How does an antibody grip a small helical surface where charged side chains sit beside hydrophobic ones and glycines leave the backbone exposed? That was the problem posed by this site on an XRE family transcriptional regulator from Actinomycetes.

The target sequence was: MRRVREQHGVDRRQLADRIGRHISSIQRWEYGHKTPLLGTIGEIADALGVDYTELITRTDKAGGVE

The starting antibody Fv was: VH: EVQLQQSGAELVRAGSSVKMSCKASGYTFTYYPMNWVKQRPGQGLEWIGYIFTDDGNTKYNEKFKGKTTLTVDKSSSTAYMQLRSLTSEDSAVYFCARRGPGGGGPGFAYWGQGTTLTVSS VL: DIQMTQTTSSLSASLGDRVTISCRASQDVVIFLNWYQQKPDGTVSLLIYYISNLASGVPSRFSGSGSGTDYSLTISNLEQEDIATYFCQQTGKSPRTFGGGTKLEIK

Co-folded model of the target and the binder:
Amino acid sequence: MRRVREQHGVDRRQLADRIGRHISSIQRWEYGHKTPLLGTIGEIADALGVDYTELITRTDKAGGVE
Amino acid sequence: EVQLQQSGAELVRAGSSVKMSCKASGYTFTYYPMNWVKQRPGQGLEWIGYIFTDDGNTKYNEKFKGKTTLTVDKSSSTAYMQLRSLTSEDSAVYFCARRGPGGGGPGFAYWGQGTTLTVSS
Amino acid sequence: DIQMTQTTSSLSASLGDRVTISCRASQDVVIFLNWYQQKPDGTVSLLIYYISNLASGVPSRFSGSGSGTDYSLTISNLEQEDIATYFCQQTGKSPRTFGGGTKLEIK
């Protein structure tokens, strides 16, 4: 997530605003303290202008919709 | 209440350009990208692209690159779509649409009323 | 591009019927499948997002289901206000694509 966000020139506050989340949520996801659900990954992808698959590694797959 | 108010119907000649607007109200304009969708008469819907209203960056469906230019005016909370080199294939209804709030996914929860474009020869 | 196919372009049903509208994707869309309603006056609204979640204000007689490449919208107990064209949409892969629509008429 951090690498893709930075590659697209989006800082954490800008991403937080675009998805309607607190900046601390972005930080917890990027530091690996919390894993977002697949639906949230879809919102982040929309907010970065990328396909959701660019945000998923083989070990980070989420299995639910929230 | 979120509202997307689009500009009125346009009748234009082939070869010209047109610029239509989508005025947003009831939310923080810069928090949500603005999507644009084309619907030809009796046809389905085509996604044109979207513009990030905070910084003006765009993402286009490749089919519409070269035809369309998306812009925003943050001071008036208004998104614009310009279509150039108009042909009869551009005659359609054009919608602006915004995704739902956080947790609601990337589905287009709010739609403008549509702007009808008729291109005459 | 992911092609979304609604093979039934129009459909007639009676008030009170249970109606199912199908949508097929050319690739697995995982959870990124939405449904829209377009009323005869041209007004478009979101019905369902992420396969099965009802959008705000949508009556519970609407439901969505499916997985992989095959998806359905179901309307139980059809009402007069449900006269509309229904579109599926995938948003998982750019460009975002819609099905061709299914026009629902009441007879």

All structures and effects on binding here were computed, so they are informed guesses rather than measurements. Binder residues carry a VH or VL label, and numbering runs sequentially along each chain. Each candidate was made from, and compared with, the best design so far, which we will call the reference.

## VH F52L

The candidate carrying VH F52L was predicted to bind far worse than the reference. In CDR-H2, VH Phe52 had rested against target Arg18, Ala47 and Gly49. With leucine, the complex could not be modelled reliably, so we can only infer that the broad, flat ring mattered. Phenylalanine stayed.

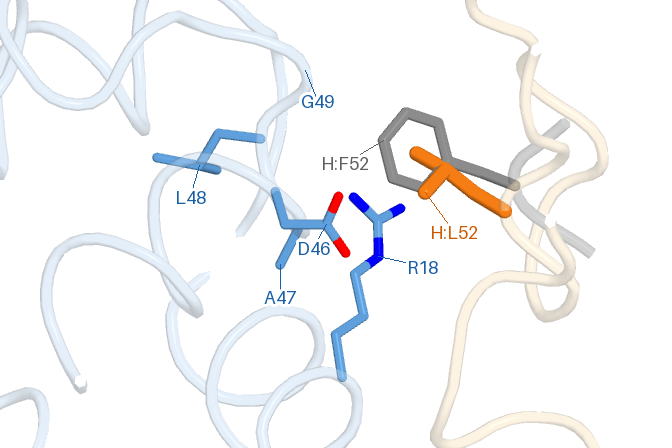
VH F52L is shown near target Arg18, Ala47 and Gly49, with the old side chain gray, the new one orange and target residues blue. In every panel, a dashed line is a polar contact in that particular model; a bond that most other predictions lack is treated as absent in the text.

## VL Y50P

With VL Y50P, binding was expected to be poorer. VL Tyr50, in CDR-L2, had covered target Gly39 and hydrogen-bonded to its backbone. Proline, short and without a hydrogen-bond donor, made no lasting contact, which probably explains the loss. The mutation was dropped.

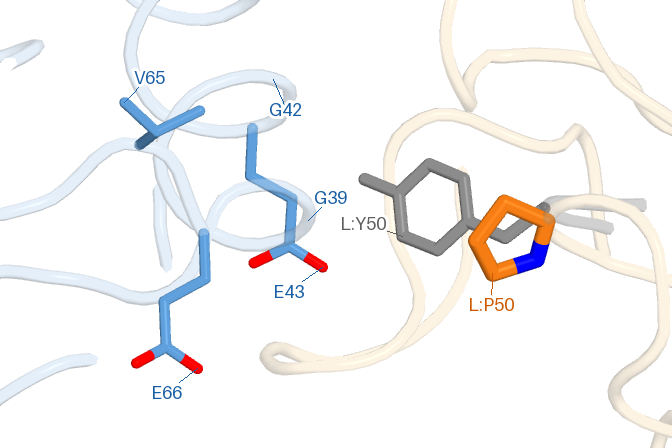
VL Y50P is shown with target Gly39, Gly42 and Glu43.

## VH G102T

Introducing VH G102T improved predicted binding. In CDR-H3, VH Gly102 had only grazed target Ile19 and Glu43. Threonine hydrogen-bonded to the backbone of target Ile19 and leaned on Arg21, while VL Gly92 gained a backbone-to-backbone hydrogen bond with target Tyr52. A small polar side chain seemed to suit this exposed backbone, and the candidate became the reference.

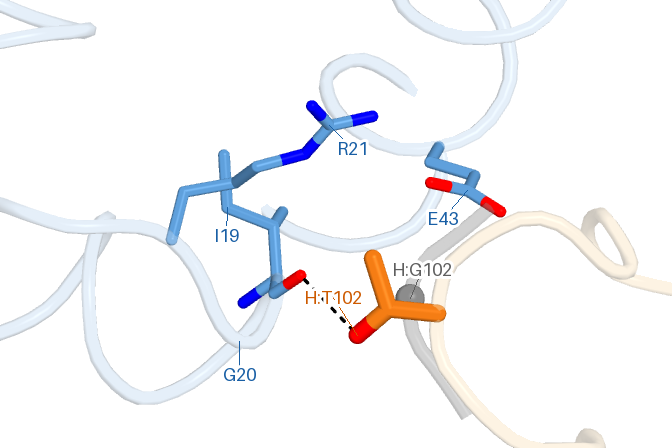
VH G102T is shown with target Ile19, Gly20, Arg21 and Glu43.

## VH T102F

Given VH T102F, the binder was predicted to engage the target less readily. The ring lay against target Arg18, Ile19 and Gly20, but the hydrogen bond to Ile19 disappeared. VH Arg99 also traded its bond to the target Arg18 backbone for a salt bridge with Glu43, and VH Phe52 reached target Leu48. The gains apparently could not repay the lost hydrogen bonds, so threonine stayed.

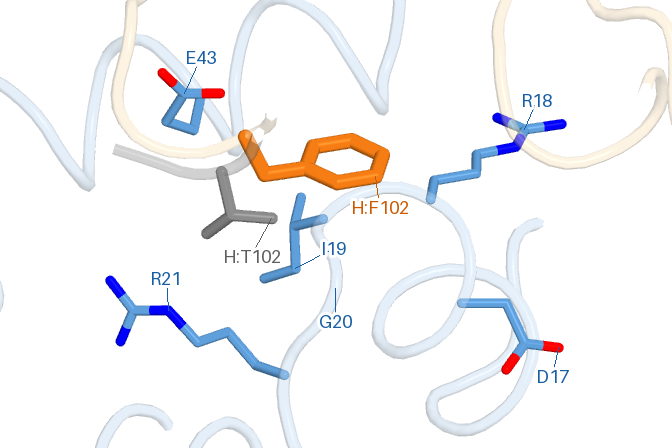
VH T102F is shown with target Arg18, Ile19 and Gly20.

## VH R99S

The candidate with VH R99S fell far below the reference in predicted binding and was discarded. From CDR-H3, VH Arg99 had bonded to the backbone of target Arg18 and formed a salt bridge with Asp46. Serine managed only a hydrogen bond to Asp46. Backbone bonds from VH Gly104 to target Glu43 and from VL Gly92 to target Tyr52 also vanished, suggesting that arginine's long reach helped seat the wider interface.

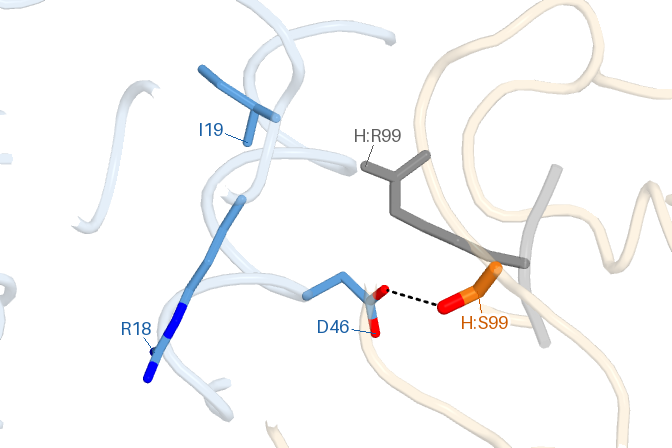
VH R99S is shown with target Arg18, Ile19 and Asp46.

## VL I31F

Once VL I31F was made, computed binding was poorer. VL Ile31, in CDR-L1, had touched target Leu38. Phenylalanine kept that contact and added Gly39, while VL Val30 met target Tyr52. These gains did not explain the decline, and isoleucine stayed.

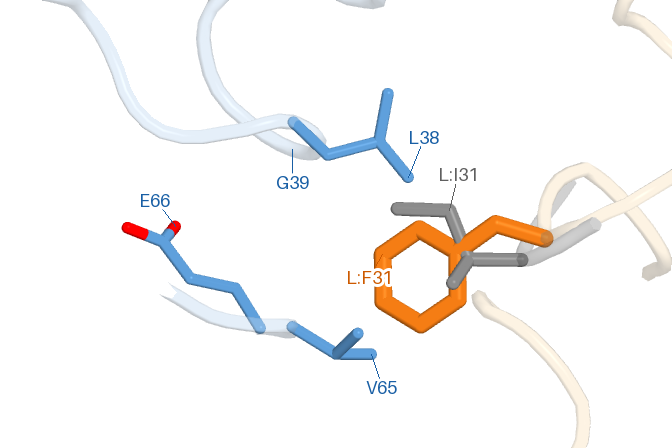
VL I31F is shown with target Leu38 and Gly39.

## VL S94I

When introduced, VL S94I strengthened predicted binding. VL Ser94, in CDR-L3, had bonded to target Asp51 through its own backbone, so isoleucine could preserve that bond while settling against Gly49 and Val50. VH Lys59 gained a hydrogen bond to the target Gly49 backbone, and VL Val30 met target Tyr52, although VH Arg99 lost its salt bridge with target Asp46. The added nonpolar contact plausibly helped, and this became the reference.

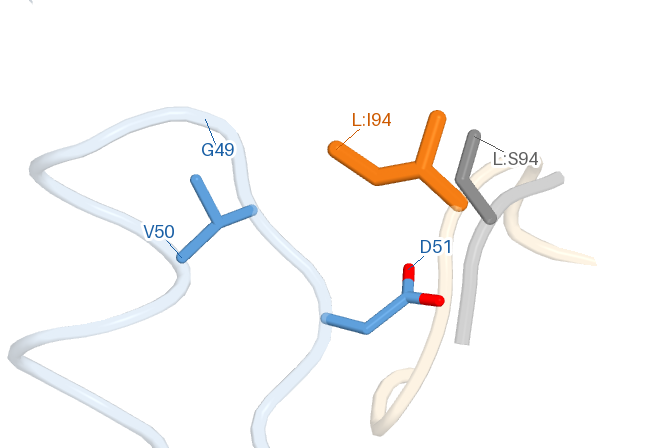
VL S94I is shown with target Gly49, Val50 and Asp51.

## VH R99Y

Bearing VH R99Y, the binder was expected to bind far less readily. VH Arg99 had still held the backbone of target Arg18, whereas tyrosine yielded no trustworthy arrangement of the complex. Neither a small hydroxyl nor a rigid ring seemed able to replace a long, flexible, positive side chain. Arginine stayed.

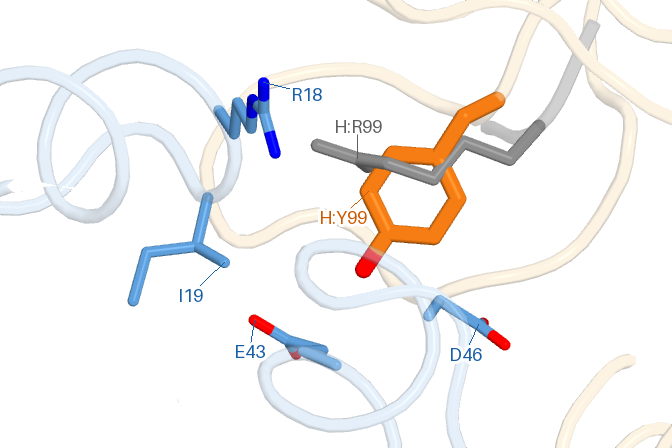
VH R99Y is shown with target Arg18, Glu43 and Asp46.

## VL I94L

The candidate carrying VL I94L roughly matched the reference in predicted binding. Like isoleucine, leucine lay against target Gly49 and Val50 and kept the backbone bond to Asp51. The position of the branch apparently mattered little, and isoleucine was retained.

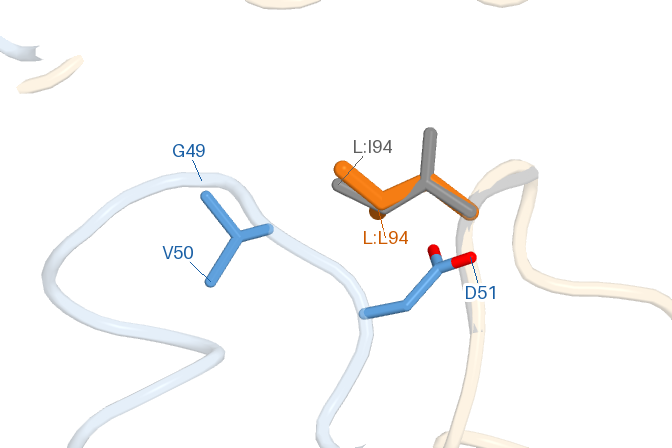
VL I94L is shown with target Gly49, Val50 and Asp51.

## VH G104K

With VH G104K, binding was expected to be comparable. This CDR-H3 position bonded to target Glu43 through its backbone both before and after, which may explain its tolerance. VH Arg99 regained its salt bridge with target Asp46, while VL Tyr50 stopped packing against target Gly39. The reference kept glycine.

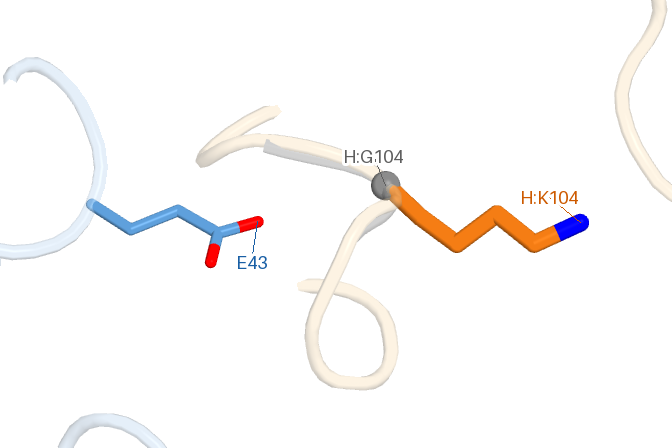
VH G104K is shown with target Glu43.

## VH T102L

Introducing VH T102L impaired modelled binding. Leucine touched target Ile19 and Gly20 but gave up threonine's hydrogen bond to the Ile19 backbone. As with phenylalanine, VH Arg99 left the target Arg18 backbone for Glu43. Both larger, nonpolar replacements thus seemed to disturb the same polar network, and threonine remained.

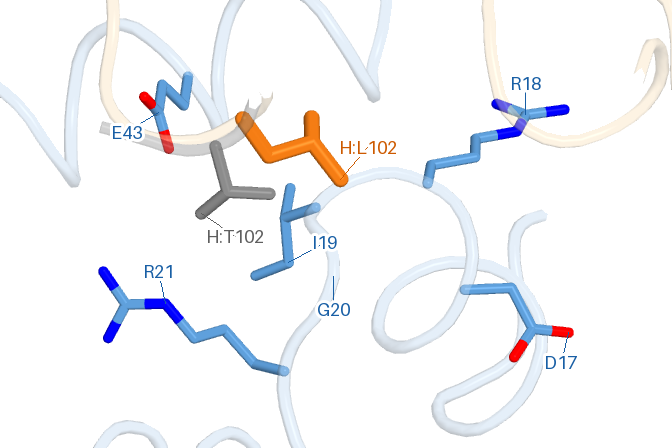
VH T102L is shown with target Arg18, Ile19, Gly20 and Glu43.

## VH P33S

Given VH P33S, the binder was predicted to bind more readily. Proline and serine alike only brushed target Asp46 from CDR-H1, so the direct contacts offered no explanation. VH Thr102 did recover a contact with target Arg21 that had lapsed, perhaps through a subtle shift in the loops. This candidate became the reference.

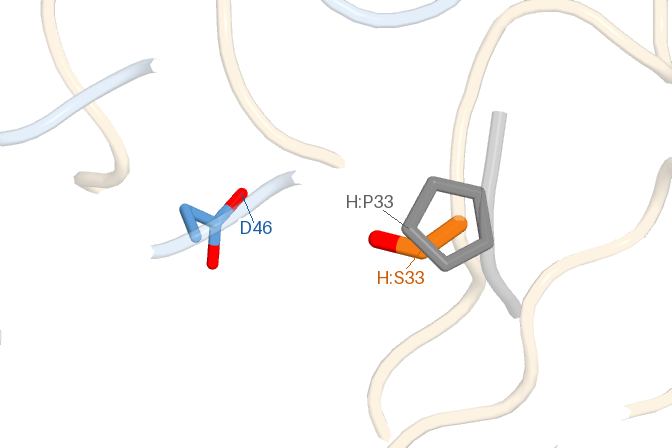
VH P33S is shown with target Asp46.

## VH D54G

The candidate with VH D54G underperformed the reference by a wide margin in predicted binding. VH Asp54, in CDR-H2, had formed a salt bridge with target Arg18. Glycine made no persistent contact, and neighbouring VH Asp55 lost its hydrogen bond to target Gln14. Removing the charge and loosening the loop may both have contributed. Aspartate stayed.

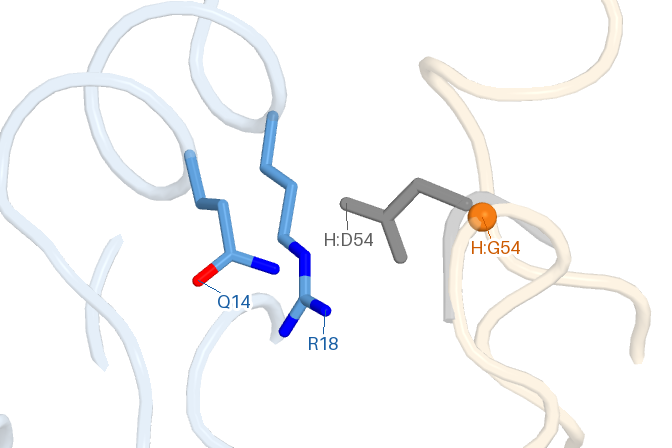
VH D54G is shown with target Gln14 and Arg18.

## VL R96K

Once VL R96K was made, computed binding was about the same. Lysine preserved the salt bridge from CDR-L3 to target Asp46, and VH Tyr50 gained a hydrogen bond to that aspartate. Either positive side chain seemed adequate, and the reference kept arginine.

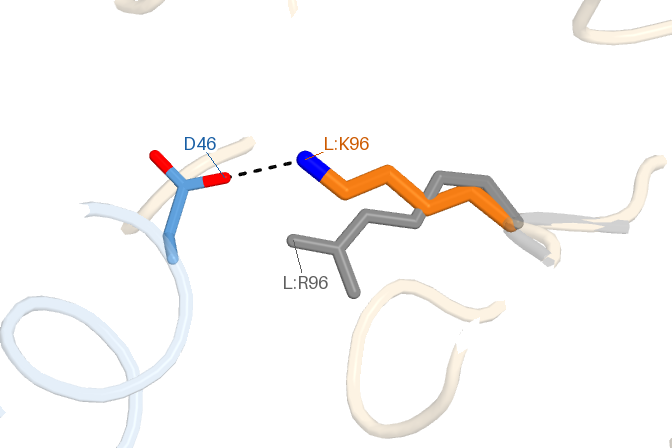
VL R96K is shown with target Asp46.

## VL F32V

When introduced, VL F32V weakened predicted binding. VL Phe32, in CDR-L1, had spanned target Leu38, Gly42 and Tyr52, whereas valine scarcely reached Gly42. Although VL Lys93 picked up target Thr53, valine was probably too small to cover this patch, and it was not kept.

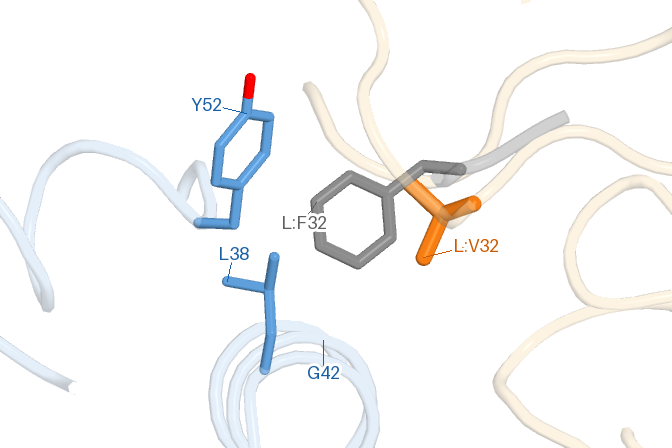
VL F32V is shown with target Leu38, Gly42 and Tyr52.

## VH F52D

Bearing VH F52D, the binder was expected to engage the target far less readily. Aspartate might in principle have paired with target Arg18, but no dependable complex emerged. As with leucine, the likely cost was losing the ring across target Arg18, Ala47 and Gly49. Phenylalanine remained.

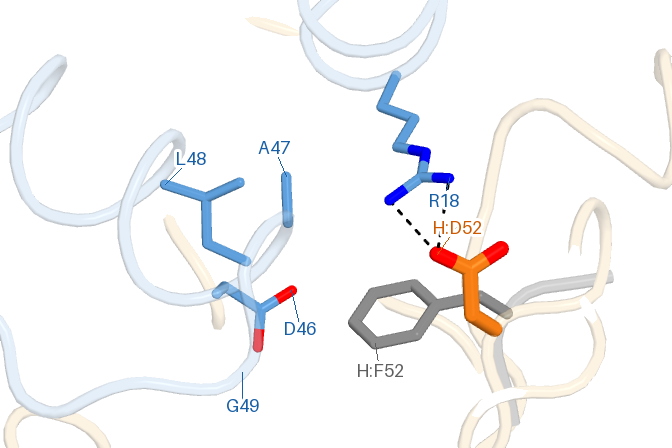
VH F52D is shown with target Arg18, Asp46, Ala47 and Gly49.

## VL I51S

The candidate carrying VL I51S was about level with the reference in predicted binding. Neither residue at this CDR-L2 position held a stable contact with the target. VL Asp28 gained a backbone hydrogen bond to target Tyr52 and VL Val30 met target Leu38, without evident benefit. The mutation was not adopted.

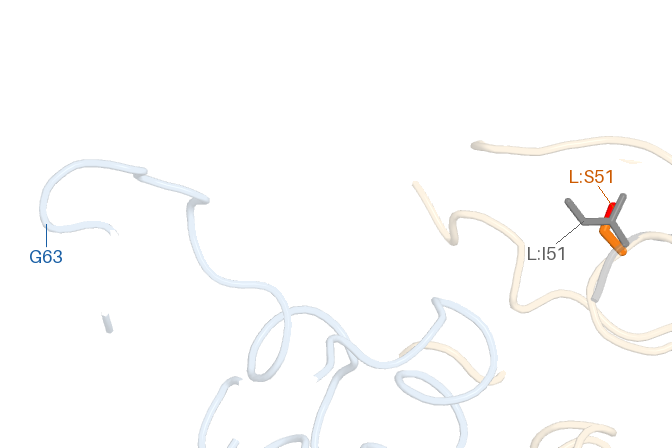
VL I51S is shown with target Gly63.

## What the target wanted

The best design combined VH P33S/G102T with VL S94I, and it was predicted to bind far better than the start, with a confidently modelled interface.

Its sequence was: VH: EVQLQQSGAELVRAGSSVKMSCKASGYTFTYYSMNWVKQRPGQGLEWIGYIFTDDGNTKYNEKFKGKTTLTVDKSSSTAYMQLRSLTSEDSAVYFCARRGPTGGGPGFAYWGQGTTLTVSS VL: DIQMTQTTSSLSASLGDRVTISCRASQDVVIFLNWYQQKPDGTVSLLIYYISNLASGVPSRFSGSGSGTDYSLTISNLEQEDIATYFCQQTGKIPRTFGGGTKLEIK

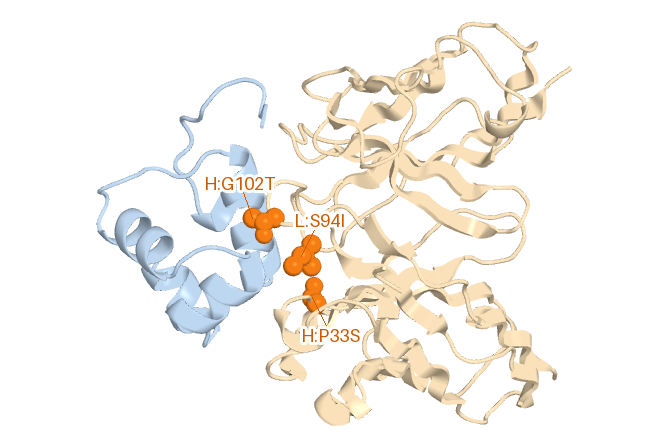
The whole final complex is shown with the target pale blue, the binder pale orange and the side chains of VH P33S/G102T and VL S94I as orange spheres.

The predictions favored aromatic rings at VH 52, over target Arg18, Ala47 and Gly49, and at VL 32, over target Leu38, Gly42 and Tyr52, with VL Tyr50 against target Gly39. They also favored VH Asp54 opposite target Arg18, and either arginine or lysine at VL 96 opposite target Asp46. In CDR-H3, they preferred VH Arg99 and VH Thr102 bonding to the backbone of target Arg18 and Ile19, while the loop's own backbone held target Glu43. Isoleucine or leucine suited VL 94, beside target Gly49 and Val50, and serine beat proline at VH 33 for reasons that remained unclear.

The predictions argued against removing those rings, replacing VH Arg99 or stripping the side chain from VH Asp54. They also disfavored larger hydrophobic residues at VH 102 and VL 31, where touching more of the target came with poorer predicted binding.